Researcher: The target is a plasmid stabilization protein from Pseudomonadota, possibly a single domain of it.

Target sequence: MNYEFLPEAEAEYLEAIRFYQDKQNRLGALLIDDFERAVNLIVQKPETWRMVHPAGVRRIGLSHFPYSVFYRNSAGRILITAFAHHRRRPGYWLSRV

Starting minibinder: SEAQRLARYYLLEFFSGAKEFRKATSEKERQNALRKIIDILKKMQELLKKATSESERRQILRFINYLLKEALKAAEYLEKMRKEKRKQ

This is the structural model for those sequences.
């Protein structure tokens, strides 16, 4: 159960947590729980989710928040390349590939 | 793990304290919010001793690095305000 963030993706994740925690005290924790549920699914079945780029980038959406986790499986390690709000331009993360 | 759960709790408390700092209307309130933020950072650093895996340690360190950067911005802002008040 190992994963890493690209720095840009980590900043996106932390900012999302801050944004929802500022909205309401419990929302930050719920976002974290939703993200961790998604990452657990990724780690368990890393090749199951939809590939969205030929370099091997795949995507899974959160269940309760309007974000998706973009990741690669690199030598048995999951690398999160984006934590993207659904309103972001499709492919804005391509420079990170 | 218990360390990861505590780290998430401290992260959320930090964001609440940072909100207090941004909304503060007095120097004393800002100083109190900054002290709270620094105390949370110290607690997060102690969690590194409780981490049981490299993955846990790495996550806690990422949180610490992010929060330290934010705390330094708050401290720098407070110092700037003190200097400007002293020049009057």
């Amino acid at each position: 159960m190992n994963y890493e963030f690209l720095p840009e993706a980590e900043a996106e994740y932390l900012e999302a947590i801050r944004f929802y925690q500022d909205k309401q005290n419990r929302l930050g924790a719920l976002l974290i729980d939703d993200f961790e549920r998604a990452v657990n699914l990724i780690v368990q079945k890393p090749e199951t989710w939809r590939m969205v780029h030929p370099a091997g980038v795949r995507r899974i959406g959160l269940s309760h928040f309007p974000y998706s986790v973009f990741y690669r499986n690199s030598a048995g390690r999951i690398l999160i390349t984006a934590f993207a709000h659904h309103r972001r331009r499709p492919g804005y993360w391509l420079s990170r590939v | 793990s218990e360390a990861q759960r505590l780290a998430r709790y401290y992260l959320l408390e930090f964001f609440s304290g940072a909100k207090e700092f941004r909304k503060a209307t007095s120097e004393k309130e800002r100083q109190n919010a900054l002290r709270k933020i620094i105390d949370i950072l110290k607690k997060m650093q102690e969690l590194l001793k409780k981490a049981t895996s490299e993955s846990e340690r790495r996550q806690i360190l990422r949180f610490i690095n992010y929060l330290l950067k934010e705390a330094l911005k708050a401290a720098e802002y407070l110092e700037k305000m003190r200097k400007e008040k002293r020049k009057q």

Where is the site?

Modeller: On a mostly helical surface, where the target's hydrophobic L14, I17 and I32 lie among charged residues such as E10, R18, D22 and E36. The binder meets it with helices 1 and 3. All structures and binding effects here are computed, not measured.

Researcher: The starting design is our template, the best so far. Take Y66F with M81L. Binder Y66 rests on target L14, while M81 has no steady contact. Which binds more strongly, variant or template?

Modeller: Neither; the predictions look equivalent, so the template stays. F66 touches target L14 and E15, and binder E70 gains a salt bridge to target R18. The tyrosine hydroxyl seems dispensable.

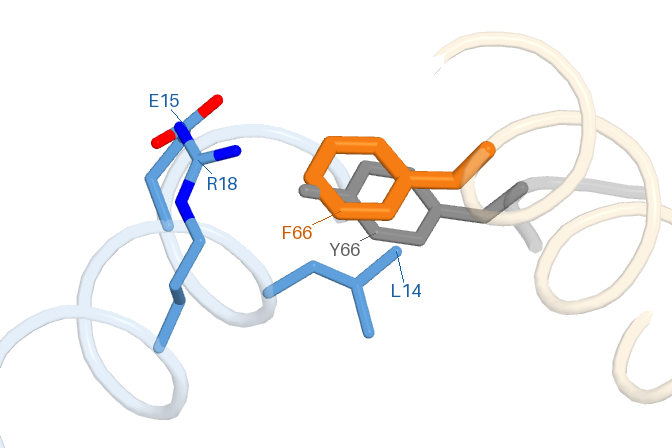
Y66F near target L14, E15 and R18, with the old side chain gray, the new one orange and target residues blue. These views use one predicted model apiece and draw its polar contacts as dashes; a bond that most other predictions lack is treated as absent in the text.

Researcher: Now R8K with Y66F. Binder R8 lies against target I32 and forms salt bridges with D33 and E36. How does this variant compare?

Modeller: It is predicted to bind better and becomes the template. K8 keeps the E36 bridge and the I32 contact but loses D33, while F66 again reaches target E15. The earlier tie hints that the lysine matters, though neither mutation is isolated.

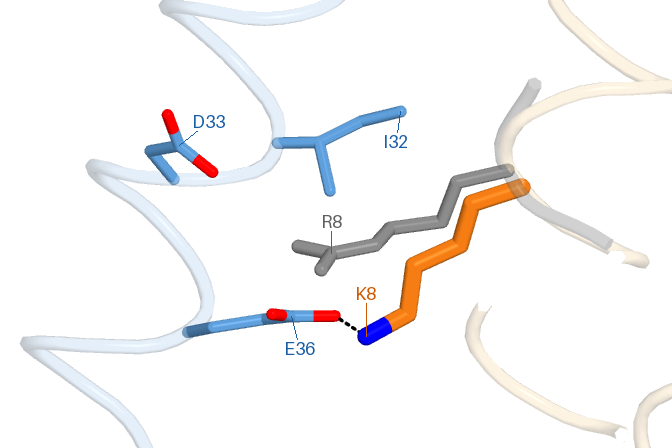
R8K beside target I32, D33 and E36.

Researcher: Binder F63 touches target L14, and K83 has no lasting contact. Do F63Y and K83A make the binder stick better?

Modeller: Yes, predicted binding improves, and both carry forward. Y63 still sits on target L14 and A83 stays off the target, so the contacts don't explain the gain.

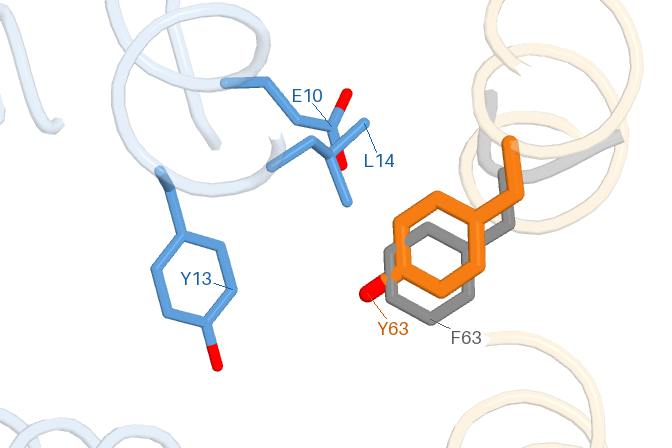
F63Y near target E10, Y13 and L14.

Researcher: Binder L12 nestles among target Q21, G28, A29 and I32, and binder R22 pairs with target D22. L12E with R22W: gain, loss or wash?

Modeller: A large predicted loss, with no reliable bound arrangement. Putting a charge in a largely nonpolar patch and removing a salt bridge could each contribute.

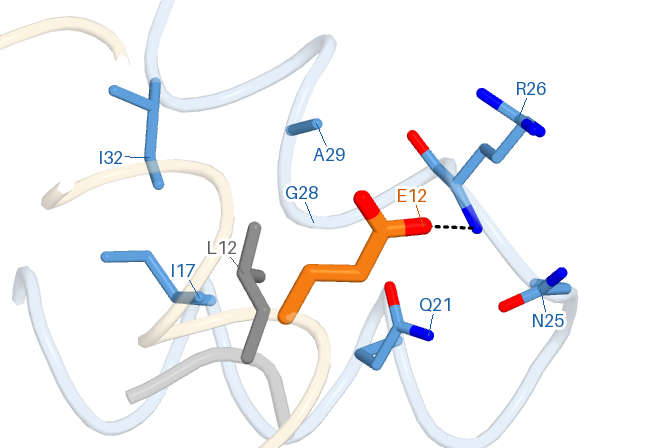
L12E with target Q21, G28, A29 and I32.

Researcher: Binder F15 covers target I17, R18 and Q21. How does F15N rank against the template?

Modeller: The template is predicted to bind far more strongly, and the variant can't be placed with confidence. Small, polar asparagine probably cannot replace the ring's broad contact with I17 and the carbon stretches of R18 and Q21.

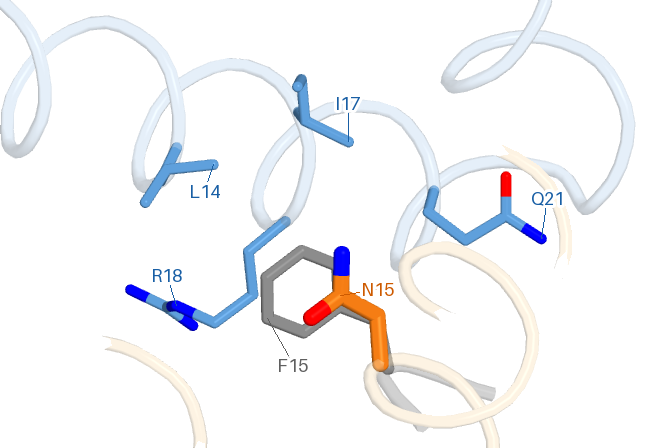
F15N beside target L14, I17, R18 and Q21.

Researcher: In the template, binder R58 has no steady contact and E70 bridges to target R18. What follows R58K and E70A?

Modeller: Worse predicted binding. Neither new residue engages the target, and binder F66 loses target E15. The missing R18 bridge is the likelier cause, although the mutations come together.

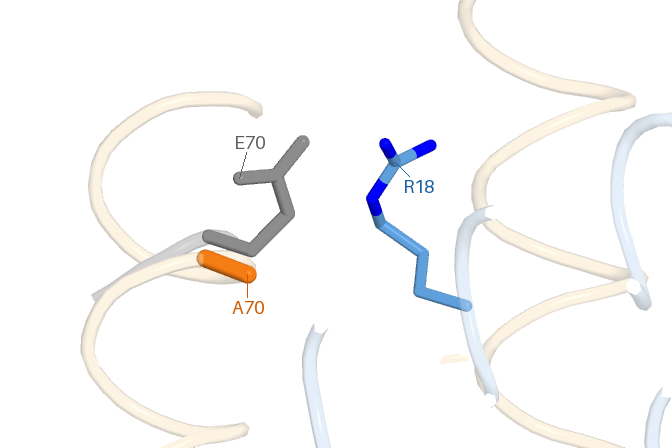
E70A opposite target R18.

Researcher: Binder L11 leans on target L14 and I17. Does L11P improve binding?

Modeller: No, the prediction is far worse. P11 keeps L14 but loses I17, and new contacts, from binder Y9 to target I32 and D33 and from Y63 to target E10, don't compensate. Proline lacks a backbone NH and probably distorts helix 1.

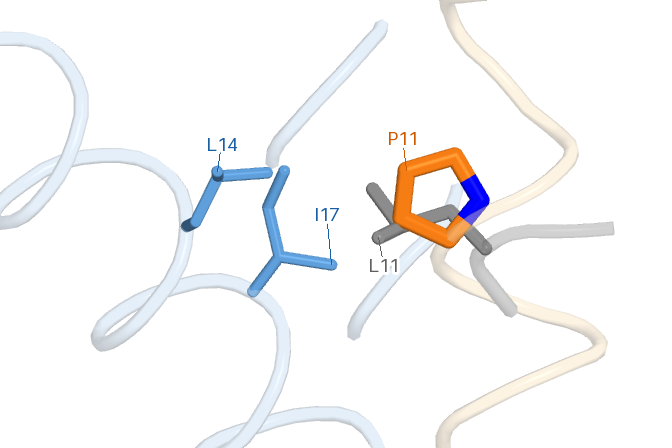
L11P next to target L14 and I17.

Researcher: R22F replaces the binder arginine that pairs with target D22. Gain, loss or wash?

Modeller: A large computed loss. F22 finds no stable partner. A neutral ring cannot form a salt bridge, which suggests that this charge pair matters.

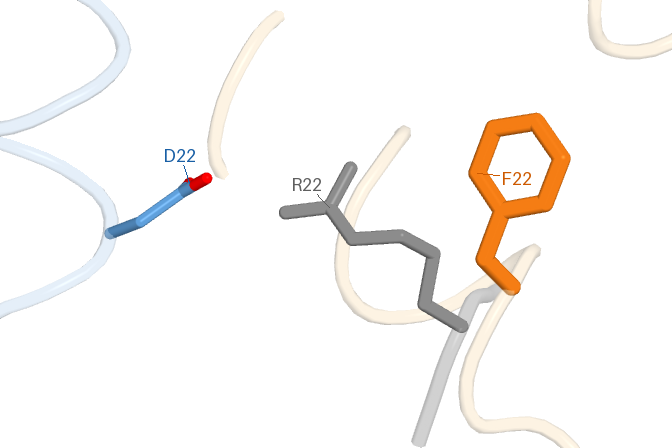
Binder R22F opposite target D22.

Researcher: Binder K19 touches target D22 and hydrogen-bonds to its backbone, while E70 bridges to target R18. Which is stronger, the template or K19A with E70Y?

Modeller: The variant appears stronger in the predictions and becomes the template. A19 still touches target D22, Y70 lies against R18 and hydrogen-bonds to E15, and binder S16 gains a hydrogen bond to target N25. Tyrosine may suit both neighbours, whereas glutamate attracts R18 but repels E15. K19A could share the credit.

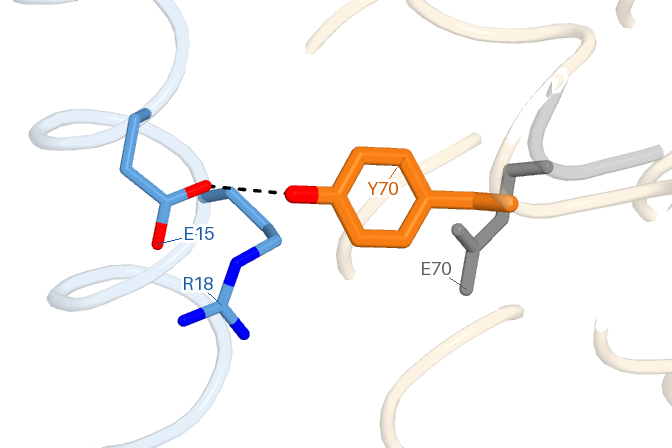
E70Y with target E15 and R18.

Researcher: Binder K8 pairs with target E36, and K23 hydrogen-bonds to the backbone of target D22. How does the binder fare with K8E and K23Y?

Modeller: It is predicted to bind far worse, and no dependable pose emerges. E8 would plausibly repel target E36, and Y23 may forfeit the backbone bond.

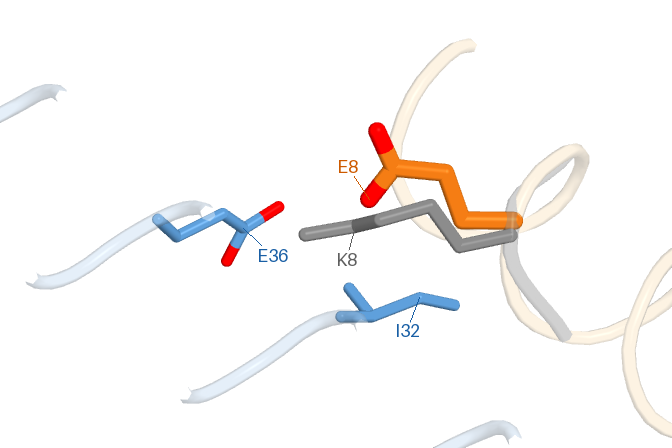
K8E laid onto the template's pose, near target I32 and E36.

Researcher: Binder R22 bridges to target D22, and Y63 rests on target L14. Do R22Y and Y63R help?

Modeller: No, modelled binding is much weaker. Y22 has no steady contact. R63 still touches L14 and gains a salt bridge to target E10, and binder S55 hydrogen-bonds to target E4. Those additions apparently cannot offset losing the D22 bridge, the ring at 63, or both.

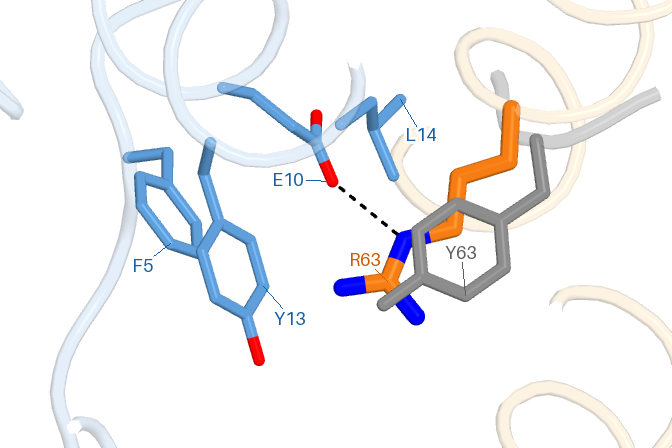
Y63R near target F5, E10, Y13 and L14.

Researcher: Binder L11 contacts target L14 and I17, and F15 contacts I17, R18 and Q21. L11F with F15R: gain, loss or wash?

Modeller: A large predicted loss, without a trustworthy complex. F11 may crowd the interface, while R15 would put a positive charge beside target R18.

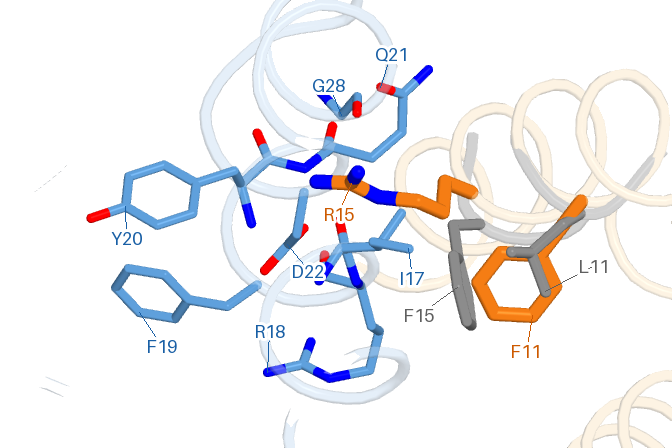
F15R and L11F laid onto the template's pose, near target I17, R18, Q21 and D22.

Researcher: Binder K80, in helix 3, makes no steady target contact. How does K80R rank?

Modeller: The two look equivalent in the predictions, so the template stands. R80 keeps the charge and likewise stays off the target.

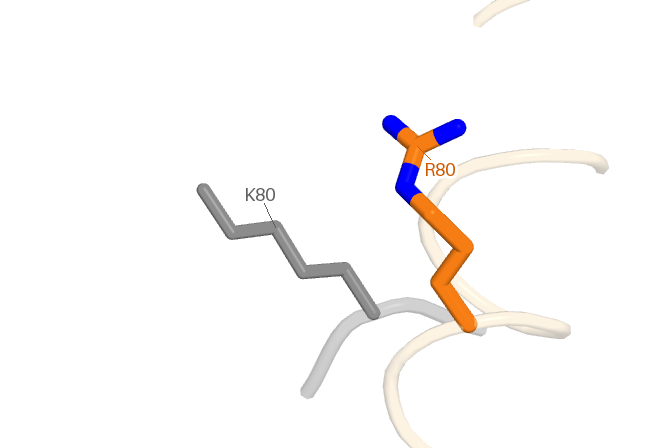
K80R, with no target residue close enough to draw.

Researcher: Binder A33, in helix 2, has no regular partner on the target. How does A33G compare?

Modeller: It is expected to bind comparably and isn't kept. Glycine can destabilize a helix, but G33 is away from the interface and no binding cost is apparent.

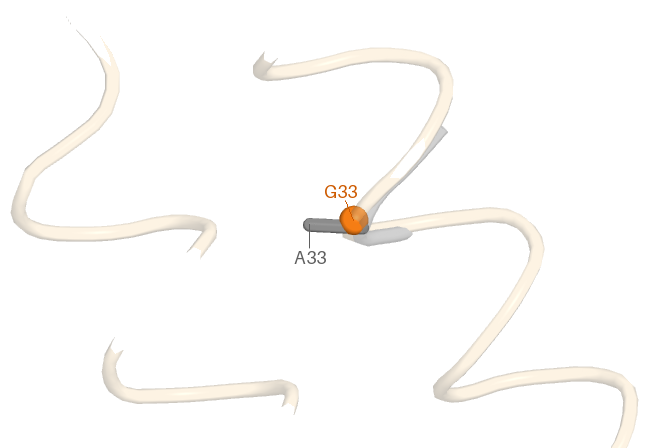
A33G, with no target residue within drawing range.

Researcher: Binder F15 lies across target I17, R18 and Q21, and Y63 is on target L14. Do F15H and Y63W strengthen binding?

Modeller: No, predicted binding drops sharply and the pose is uncertain. Histidine is smaller and more polar than phenylalanine, so trouble at 15 would fit the F15N result, but this pair can't separate the two mutations.

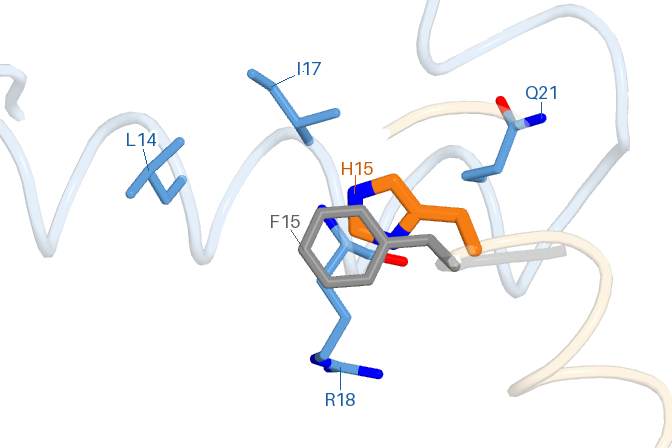
F15H laid onto the template's pose, beside target L14, I17, R18 and Q21.

Researcher: Binder L12 fits against target Q21, G28, A29 and I32, and K23 bonds to the backbone of target D22. L12H with K23Y: gain, loss or wash?

Modeller: A large modelled loss. The binder adopts a different pose, with H12 hydrogen-bonding to target D22 and Y23 holding no contact. Leucine's fit may help set the binder's position, though K23Y could also contribute.

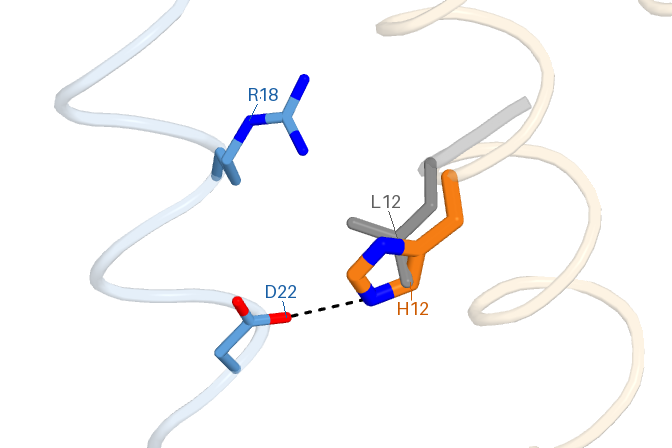
L12H near target R18 and D22, with the old binder laid onto the new pose.

Researcher: L12R changes that same binder leucine, and Q59A replaces a residue without steady contacts. Which is stronger, variant or template?

Modeller: The template, by a wide predicted margin; the variant has no convincing placement. A long, charged arginine probably fits poorly against target G28, A29 and I32, although Q59A isn't excluded.

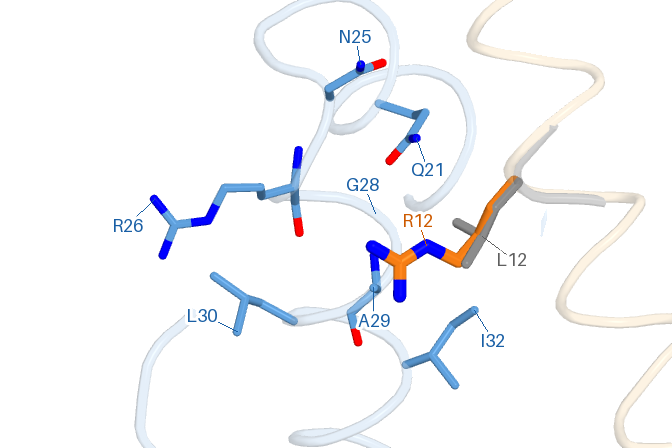
L12R laid onto the template's pose, near target Q21, G28, A29 and I32.

Researcher: What about R22Y alone, replacing the binder's salt-bridge partner for target D22?

Modeller: It is predicted to bind worse. Y22, like F22, makes no lasting contact, again pointing to the lost charge. The drop is smaller than with Y63R included, so that arginine probably adds its own cost.

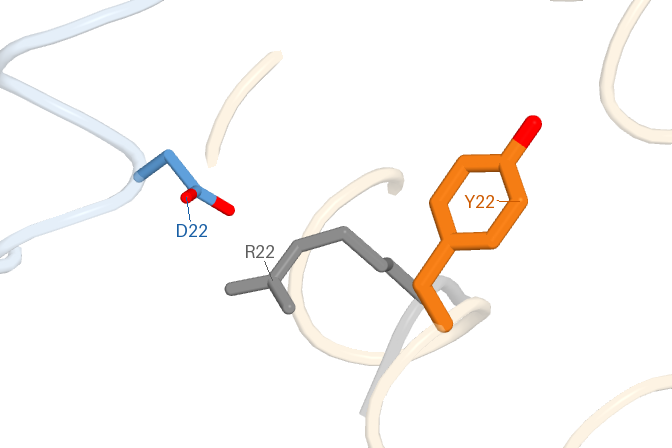
Binder R22Y opposite target D22.

Researcher: Does Y63W alone, at the binder position touching target L14, improve binding?

Modeller: Yes, the prediction improves, and the mutation is kept. W63 stays on L14 and adds a hydrogen bond to target E10. Indole offers both a broad nonpolar face and an NH donor, which likely suits these neighbours. This also points to F15H as the problem in their paired variant.

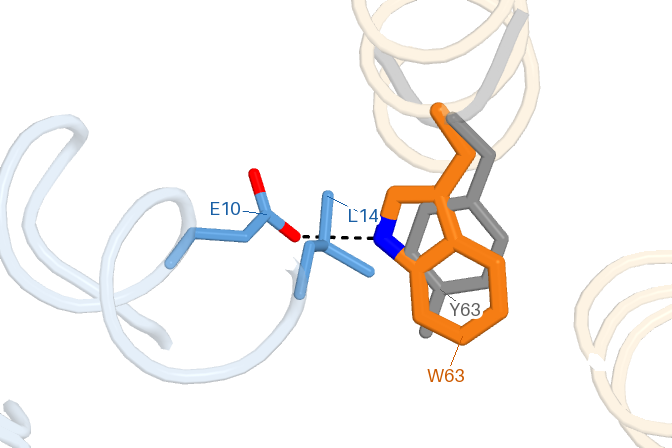
Y63W with target E10 and L14.

Researcher: Which design is best overall?

Modeller: That one, carrying R8K, K19A, F63W, Y66F, E70Y and K83A. It is predicted to bind far better than the start, with a confidently modelled interface.

Final sequence: SEAQRLAKYYLLEFFSGAAEFRKATSEKERQNALRKIIDILKKMQELLKKATSESERRQILRWINFLLKYALKAAEYLEKMRAEKRKQ

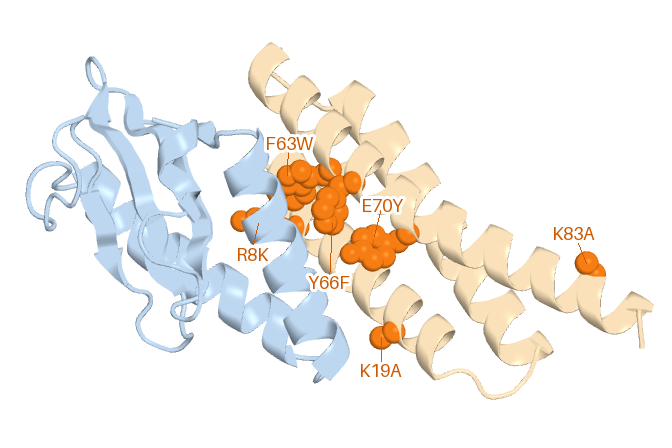
The final complex, with the target pale blue, the binder pale orange and side chains that differ from the start as orange spheres.

Researcher: What does this target want from a binder?

Modeller: The predictions favor a hydrophobic core on binder helix 1: L11 on target L14 and I17, L12 against G28, A29 and I32, and F15 across I17, R18 and Q21. Around it they favor positive side chains, with K8 facing target E36, R22 and K23 at target D22, and R62, never varied, at target E10. On helix 3 they favor aromatics: W63 and F66 over target L14, and Y70 at target E15 and R18. They weigh against proline at 11, polar or charged residues at 12 and 15, an acid at 8, aromatics at 22 and arginine at 63, though several of these are seen only alongside another mutation.